The target is a MerR family transcriptional regulator from Cyanophyceae, and the sequence used here may be only one of its domains: MQNDFYTSTEVSTITGCSRRQLQYWRDKGVVVPTVNPSGKGRNVYYSIKELLALTLMHRLLSLGLSFEPSVQVLEMLQHGETWLFGESLEPSQSKRWMIALGIKDYSPAVLNFDRDFAIEMLERGGGILDLASDSIYQHLKRNLAEFKGEVIPSSDEYLSAGGYESVVFENVPIYSKELLRLDSGKAE
The binder is a 66-residue miniprotein, and its starting sequence is: ELLLRVYLQFKITEEEALEFAQDYLDLLRRRFPDPDTRIEVRMYEDDDDDDDDDVATYFFQIEVYS

The predicted pose of the binder on its target:
């Protein structure tokens, strides 16, 4: 199977993460490129698994989470749901989670989605974010197709292709990149 | 049947992690009082050797089964 690798510039275009975010997260060990040589002037290259992690980070930040809670969610999913960050765009599973926020001593928490517990968390004064694995994968698939200059299929076309049915693109924020443009400048 | 799975992460001492595990288990027993309900609390330490104050990263995977 052919593996594609992407430069930092390409990853920024594909994921919407700024070049500064990519460098900062690399330096902090949050998302480390698959090809990550030490030393000045050496190029780094990201694989699909890092693109999935970056897509998740971008979505969490776009939903209003700050950096540290977003990293905690990423790390919890990397630890407990290793299949989510695979090397292909065809995941072996499909899951839905909720992220509970603002609850003393237990925030953030990643739970399987459950309506009764979501209501319970809200009644305790916390917040809930919805997160579906299919949303992460479809968002990345859409961005990769657009990056490669391919025709971007409608949601109906994806459904008719038979490989995907569970996630509606409606939950992907269409404004997050533009509205959360906190560091869009290029230092290069 | 899996009713609930929770992931949590804390940077704390081992003593604090064990106390949290017990406190969380007690919380879930109140929420799920049926004696046939099983609650499992699994705790994993990051293999990072941190030198400051016995603090380490602990991951929790907590599961409730009917």
């Amino acid at each position: 199977m052919q593996n594609d690798f992407y430069t930092s510039t390409e990853v920024s275009t594909i994921t919407g993460c700024s070049r500064r975010q990519l460098q900062y997260w690399r330096d902090k060990g949050v998302v480390v490129p698959t090809v990550n040589p030490s030393g000045k002037g050496r190029n780094v290259y990201y694989s699909i698994k890092e693109l999935l992690a970056l897509t998740l980070m971008h979505r969490l930040l776009s939903l209003g989470l700050s950096f540290e809670p977003s990293v905690q969610v990423l790390e919890m999913l990397q630890h407990g749901e290793t299949w989510l960050f695979g090397e292909s765009l065809e995941p072996s599973q499909s899951k839905r989670w909720m992220i509970a926020l603002g609850i003393k001593d237990y925030s953030p928490a990643v739970l399987n989605f459950d309506r009764d517990f979501a209501i319970e968390m809200l009644e305790r004064g916390g917040g809930i974010l919805d997160l579906a694995s299919d949303s992460i994968y479809q968002h990345l698939k859409r961005n990769l197709a657009e990056f490669k200059g391919e025709v971007i299929p409608s949601s109906d076309e994806y459904l008719s292709a038979g490989g995907y049915e569970s996630v509606v693109f409606e939950n992907v924020p269409i404004y997050s990149k533009e509205l959360l443009r906190l560091d869009s400048g290029k230092a290069e | 049947e899996l009713l609930l799975r929770v992931y949590l992460q804390f940077k704390i001492t081992e003593e604090e992690a064990l106390e949290f595990a017990q406190d969380y288990l007690d919380l879930l027993r109140r929420r799920f009082p049926d004696p046939d309900t099983r609650i499992e609390v699994r705790m994993y330490e990051d293999d990072d050797d941190d030198d400051d104050d016995d603090v380490a990263t602990y991951f929790f995977q907590i599961e409730v089964y009917s």
Every structure and effect described here was computed by a prediction model, not measured, and real binding may differ.

The first round tested R5Y, which put tyrosine in place of arginine on the binder's first strand. The R5Y substitution was predicted to reduce affinity for the target, so the starting design remained the current lead. The model could not place either version on the target with any certainty, so there were no contacts to compare. What is certain is that the replacement gave up a positive charge for a neutral aromatic ring, and losing that charge may have been the cost.

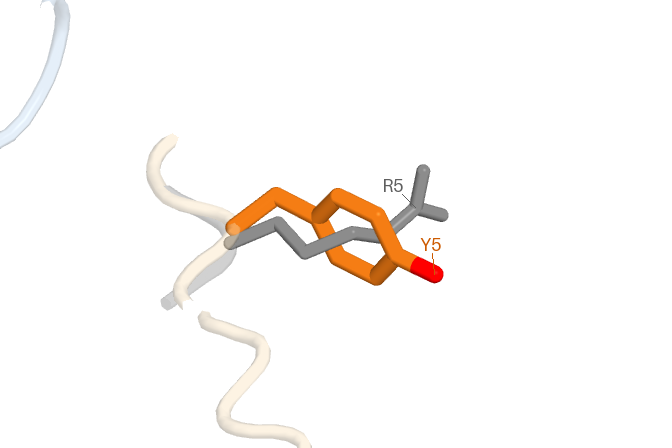
R5Y, with the old side chain in gray and the new one in orange, the old binder laid onto the new pose; target residues would be blue, but none is close enough to be drawn. Dashes in these pictures mark polar contacts in a single prediction; the text follows the consensus of the predictions, so the two can differ.

The next round tested F32L, in a loop of the binder. The F32L form of the binder was predicted to grip the target less tightly than the current lead, and phenylalanine stayed at position 32. Again neither version had a dependable placement. Leucine is greasy like phenylalanine but has no aromatic ring. No known contact explains the result.

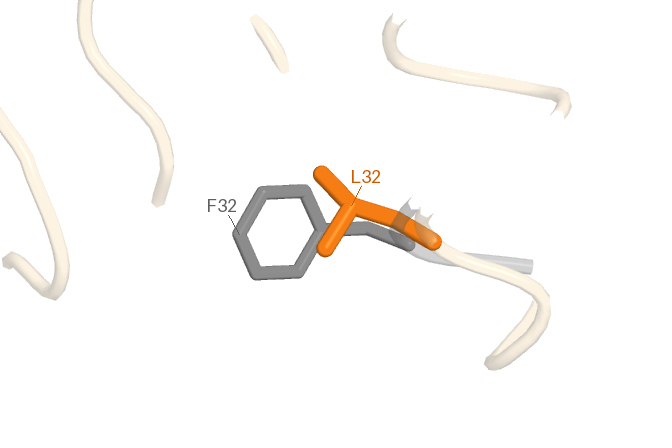
F32L, with the old binder laid onto the new pose; no target residue is close enough to be drawn.

Round three moved to the third strand with F59W. Applied to this binder, F59W was predicted to be detrimental to binding the target, and the starting design was kept. The contacts of Phe59 could not yet be read reliably, nor could those of Trp59. Since tryptophan is also aromatic, the loss hints that an aromatic ring alone was not enough here, and that the larger side chain may have fitted poorly.

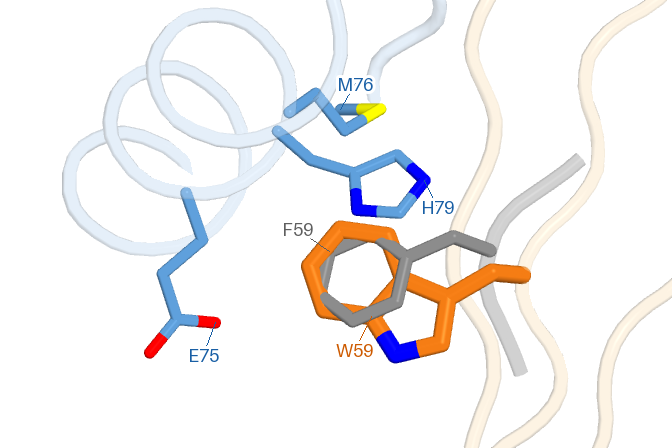
F59W, with target residues Glu75, Met76 and His79 drawn.

The same position was then given a flexible, unringed side chain, F59M. The F59M substitution was predicted to reduce affinity for the target, and Phe59 stayed in the current lead. No trustworthy contacts were available on either side of the change. Methionine is hydrophobic, so greasiness alone did not seem to satisfy this position either; the particular size and ring of phenylalanine may have mattered together.

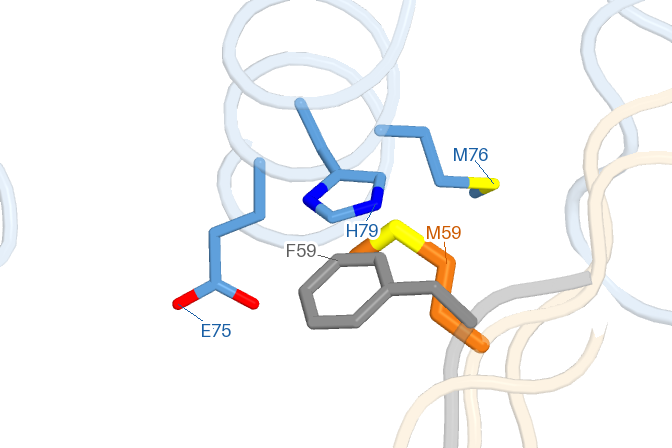
F59M, with target residues Glu75, Met76 and His79 drawn.

Round five tested Y7V, back on the first strand. The Y7V form of the binder was predicted to grip the target less tightly, so Tyr7 was retained. The model offered no reliable position for the binder before or after. Valine is smaller than tyrosine and lacks both its ring and its polar hydroxyl, and the loss of one or both may account for the drop.

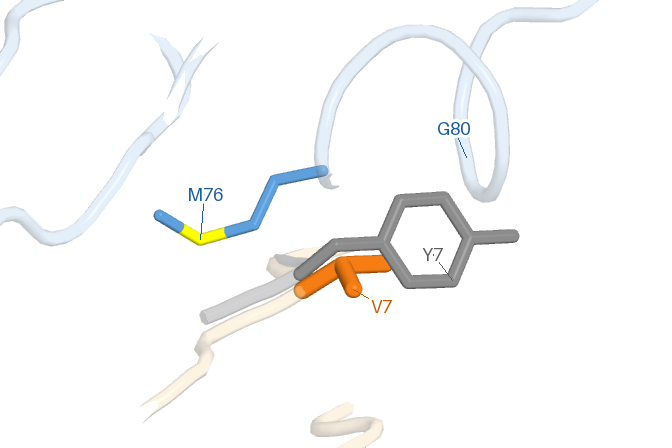
Y7V, with the old binder laid onto the new pose and target residues Met76 and Gly80 drawn.

Next came R5A, a second replacement at position 5. Applied to this binder, R5A was predicted to be detrimental to binding the target, and the current lead was still the starting design. With no settled placement for either version, the interface could not be compared directly. Alanine, like the tyrosine tried earlier, carries no charge, so both results fit the idea that arginine's positive charge was useful here.

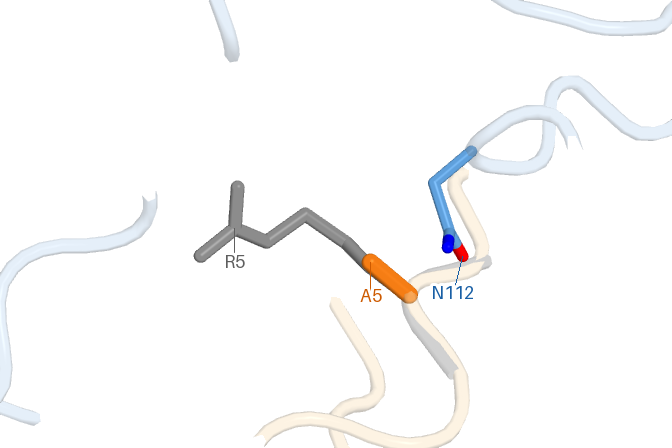
R5A, with the old binder laid onto the new pose and target residue Asn112 drawn.

The following round turned to the second strand with Y44T. The Y44T substitution was predicted to enhance affinity for the target, and it became part of the current lead. Tyr44 had no contacts that could be trusted, whereas Thr44 was modelled resting against the target's His79. Threonine is much smaller than tyrosine, and this may have let the strand sit more comfortably beside that histidine.

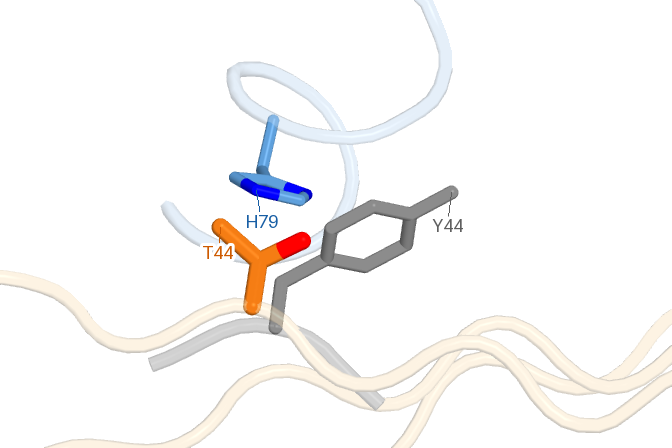
Y44T, with target residue His79 drawn.

With Thr44 in place, position 59 was revisited with F59L. The F59L form of the binder was predicted to grip the target less tightly than the current lead, so Phe59 was kept. In that lead, Phe59 lay against the target's Glu75, Met76 and His79. With Leu59, the model no longer placed the binder dependably. Leucine lacks the aromatic ring, which may have weakened this contact; tryptophan's earlier failure suggests that size mattered too.

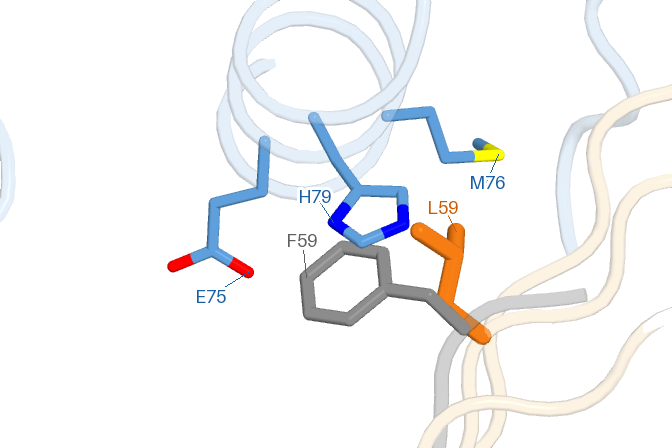
F59L, with target residues Glu75, Met76 and His79 drawn.

Round nine tested L8N on the first strand. Applied to this binder, L8N was predicted to be detrimental to binding the target, and Leu8 remained. Leu8 had been in contact with Tyr106 and Ala109 of the target; with Asn8, no reliable placement was left. A polar amide is a poor substitute for a greasy side chain in such a contact, which is the likely reason.

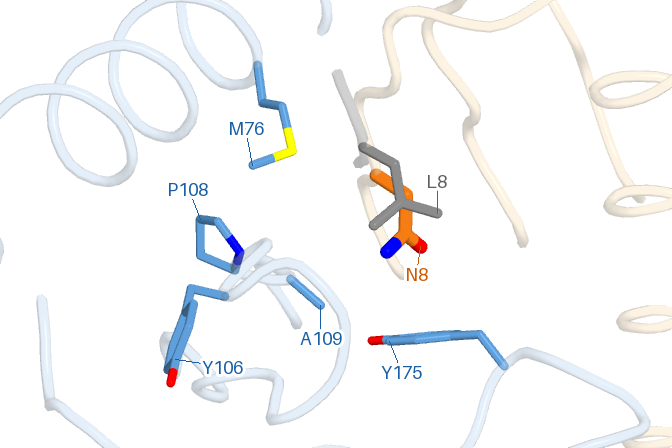
L8N, with target residues Met76, Tyr106, Pro108, Ala109 and Tyr175 drawn.

Two residues earlier on that strand, the next round tested V6A. The V6A substitution was predicted to enhance affinity for the target by a large margin, and the current lead now carried V6A/Y44T. Val6 had touched the target's Leu111, and Ala6 still did, but the whole binder shifted. Leu4 exchanged Phe117 for Asp114, Phe10 reached Ser107 and Phe20 reached Asp105, while Leu8 left Tyr106 and Arg31 lost its salt bridge with Glu120. The smaller alanine may have allowed the strand to settle differently.

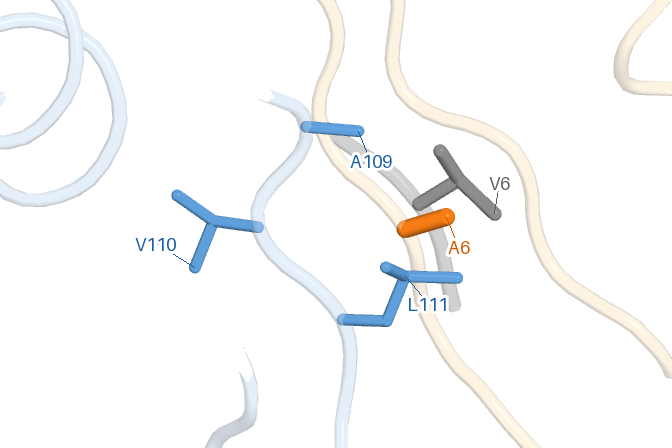
V6A, with target residues Ala109, Val110 and Leu111 drawn.

The binder's first helix came next, with Y24W. The Y24W form of the binder was predicted to grip the target more tightly, and the current lead became V6A/Y24W/Y44T. Tyr24 had sat against Ile103 and Ala109 of the target. Trp24 kept both neighbors and added Phe117 and Met121. Tryptophan's larger aromatic surface probably let it cover more of this hydrophobic patch.

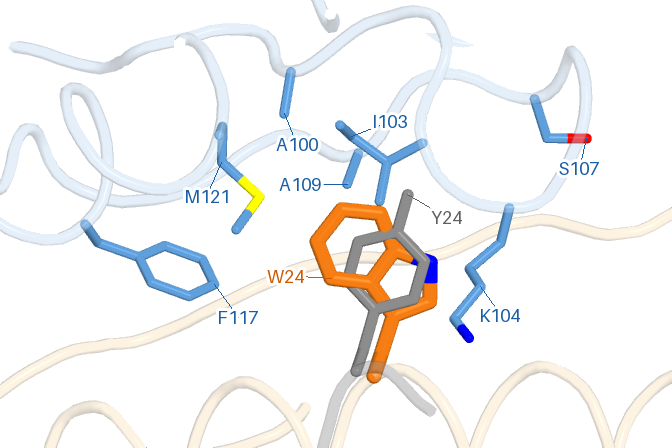
Y24W, with target residues Ala100, Ile103, Lys104, Ser107, Ala109, Phe117 and Met121 drawn.

On the same helix, F20V was then tried. Applied to this binder, F20V was predicted to be strongly detrimental to binding the target, and Phe20 stayed. Phe20 had no lasting contact with the target in the current lead, while Val20 gained one with Tyr106. Elsewhere, Leu4 lost Asp114, Arg5 lost its salt bridge with Glu81, and Asp23 lost Lys104. Position 20's own contacts do not explain the drop; the losses around it fit better.

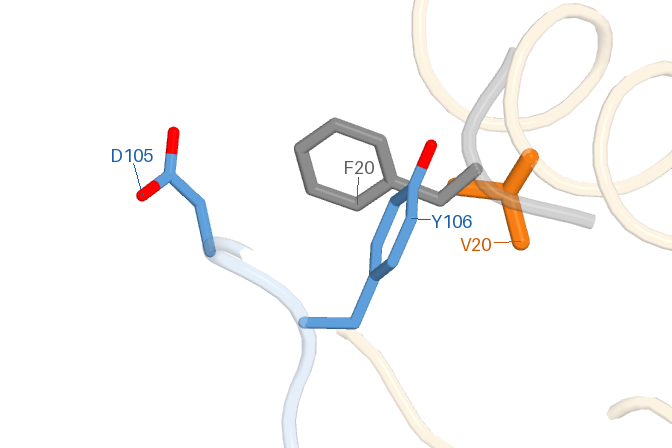
F20V, with target residues Asp105 and Tyr106 drawn.

The next replacement was M43F, on the second strand. The M43F substitution was predicted to reduce affinity for the target greatly, so Met43 was retained. Met43 had made no steady contact with the target, and the model lost its sure placement of the binder once phenylalanine was there. Phenylalanine is bulkier and more rigid, but the contacts do not show why that should matter.

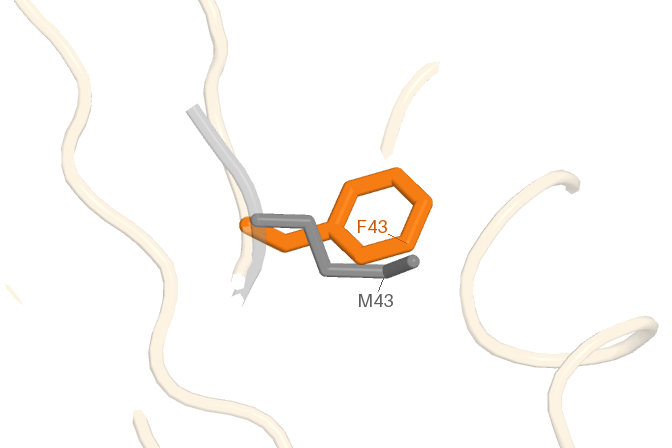
M43F, with no target residue close enough to be drawn.

L8N then returned, this time in the company of Ala6, Trp24 and Thr44. The L8N form of the binder was predicted to grip the target far less tightly than the current lead, and Leu8 stayed. Asn8 kept the contact with Ala109 and added a hydrogen bond to the backbone of Pro108. Even so, Leu4 lost Asp114, Arg5 lost its salt bridge with Glu81 and Trp24 lost Met121. One new polar bond apparently did not repay the loss of leucine's greasy surface and of those neighboring contacts.

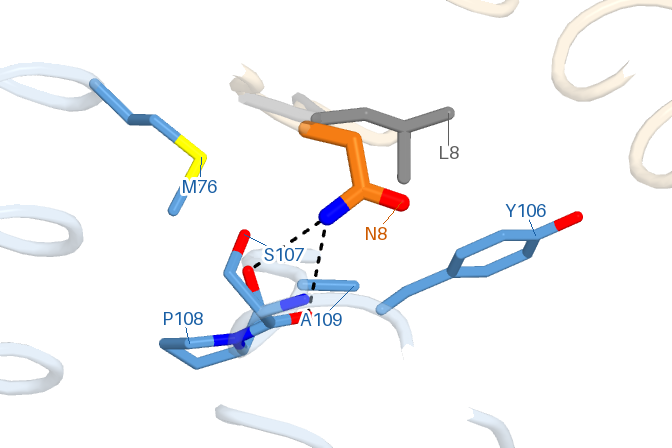
L8N in the V6A/Y24W/Y44T background, with target residues Met76, Tyr106, Ser107, Pro108 and Ala109 drawn.

The neighboring position was tested with Q9M. Applied to this binder, Q9M was predicted to be neutral for binding the target, and the current lead kept Gln9. Gln9 lay against Gln72 and Met76 of the target and hydrogen-bonded to Glu75. Met9 touched all three residues but could not make that hydrogen bond. The extra hydrophobic contact may roughly have offset the lost polar one.

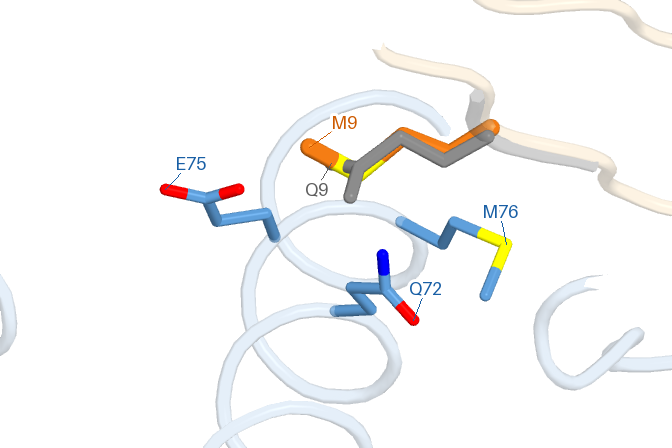
Q9M, with target residues Gln72, Glu75 and Met76 drawn.

One residue further on, the replacement was F10L. The F10L substitution was predicted to reduce affinity for the target by a wide margin, and Phe10 was kept. Phe10 had rested on the target's Ser107, a contact that Leu10 did not hold. Leu4 also lost Asp114, Asp23 lost Lys104 and Leu27 lost Phe117. Leucine's smaller, ringless side chain may have been unable to fill phenylalanine's place.

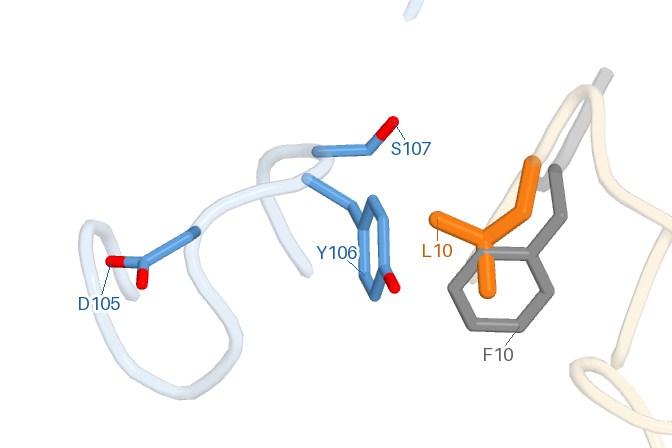
F10L, with target residues Asp105, Tyr106 and Ser107 drawn.

Round seventeen tested L4E, near the start of the first strand. The L4E form of the binder was predicted to grip the target far less tightly, so Leu4 stayed. Leu4 had touched Leu111 and Asp114. Glu4 kept Leu111, gave up Asp114, and gained contact and hydrogen bonds with Asn112, while Trp24 picked up Leu111. Arg5, however, lost both its salt bridge with Glu81 and its backbone hydrogen bonds with Asn112. A negative charge was probably a poor match for a place beside greasy Leu111 and acidic Asp114.

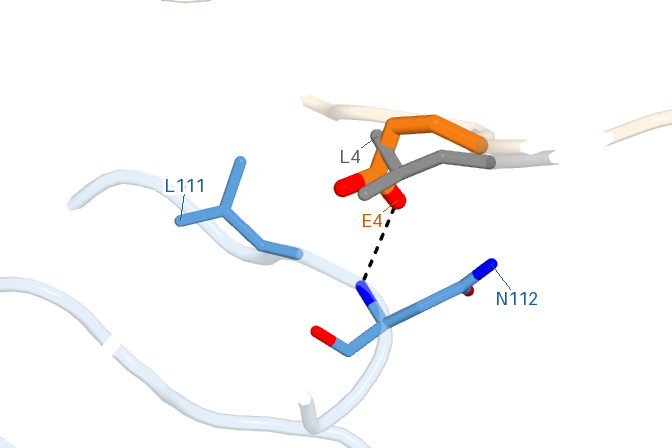
L4E, with the old binder laid onto the new pose and target residues Leu111 and Asn112 drawn.

Position 4 was also given an aromatic side chain, L4F. Applied to this binder, L4F was predicted to be strongly detrimental to binding the target, and Leu4 was retained. The leucine's contacts with Leu111 and Asp114 gave way to a model with no dependable placement. Phenylalanine is hydrophobic too, so its greater bulk is the likelier problem.

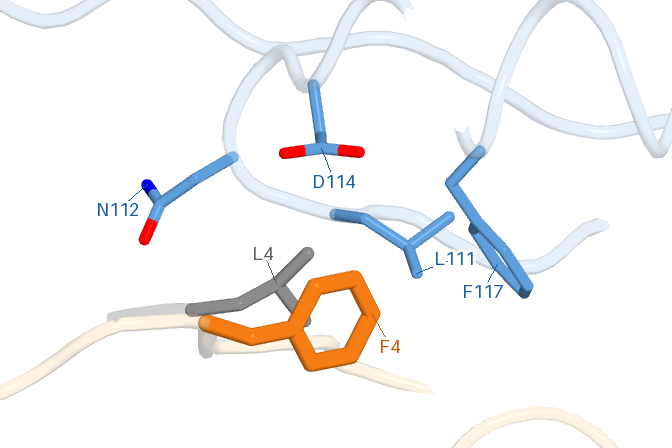
L4F, with the variant laid onto the earlier design's pose and target residues Leu111, Asn112, Asp114 and Phe117 drawn.

The best design of all was therefore the lead carrying V6A/Y24W/Y44T, which was predicted to bind far better than the starting design: ELLLRAYLQFKITEEEALEFAQDWLDLLRRRFPDPDTRIEVRMTEDDDDDDDDDVATYFFQIEVYS

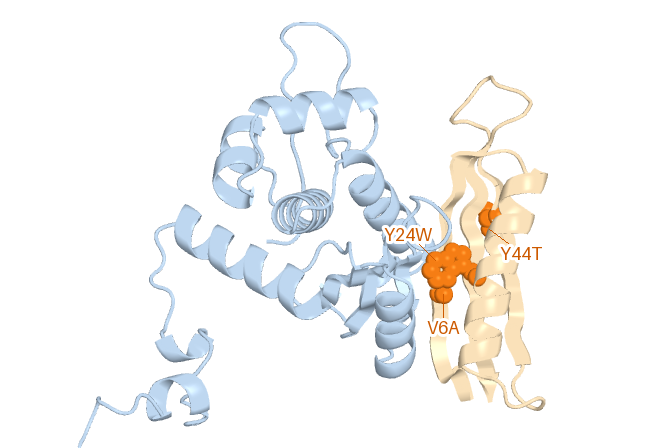
The whole final complex, with the target in pale blue, the binder in pale orange, and the side chains that differ from the starting design as orange spheres.

What this target wants from a binder, as far as these predictions go, is first of all a well-fitted first strand. They favor leucine at position 4, against Leu111 and Asp114, where both a charged and a bulkier side chain fared much worse. They favor arginine at position 5, where it paired with Glu81 despite nearby Lys95; both uncharged replacements lost. Small alanine suited position 6, beside Leu111. Tyrosine at position 7, which touched Met76 and hydrogen-bonded to Glu81 and the backbone of Gly80, was preferred to valine. Position 8 called for a greasy side chain against Ala109, and asparagine failed there twice. Position 9 was tolerant, accepting glutamine or methionine. Position 10 favored phenylalanine over leucine.

On the first helix, a broad aromatic residue at position 24 suited the patch formed by Ile103, Ala109, Phe117 and Met121. Leu27 and Leu28 also met Phe117, while Arg30 paired with Glu120 and Arg31 with Asp114 and Asp116. Those four were never varied, so their importance is only inferred. On the other strands, threonine at position 44 was preferred to tyrosine beside His79, and phenylalanine at position 59 outdid tryptophan, methionine and leucine against Glu75, Met76 and His79.

The predictions advise against removing the positive charge at position 5, placing polar or acidic groups where leucine meets the greasy surface, and assuming that a larger hydrophobic residue is always better. They also favor leaving Phe20, Phe32 and Met43 alone, although the contacts do not say why.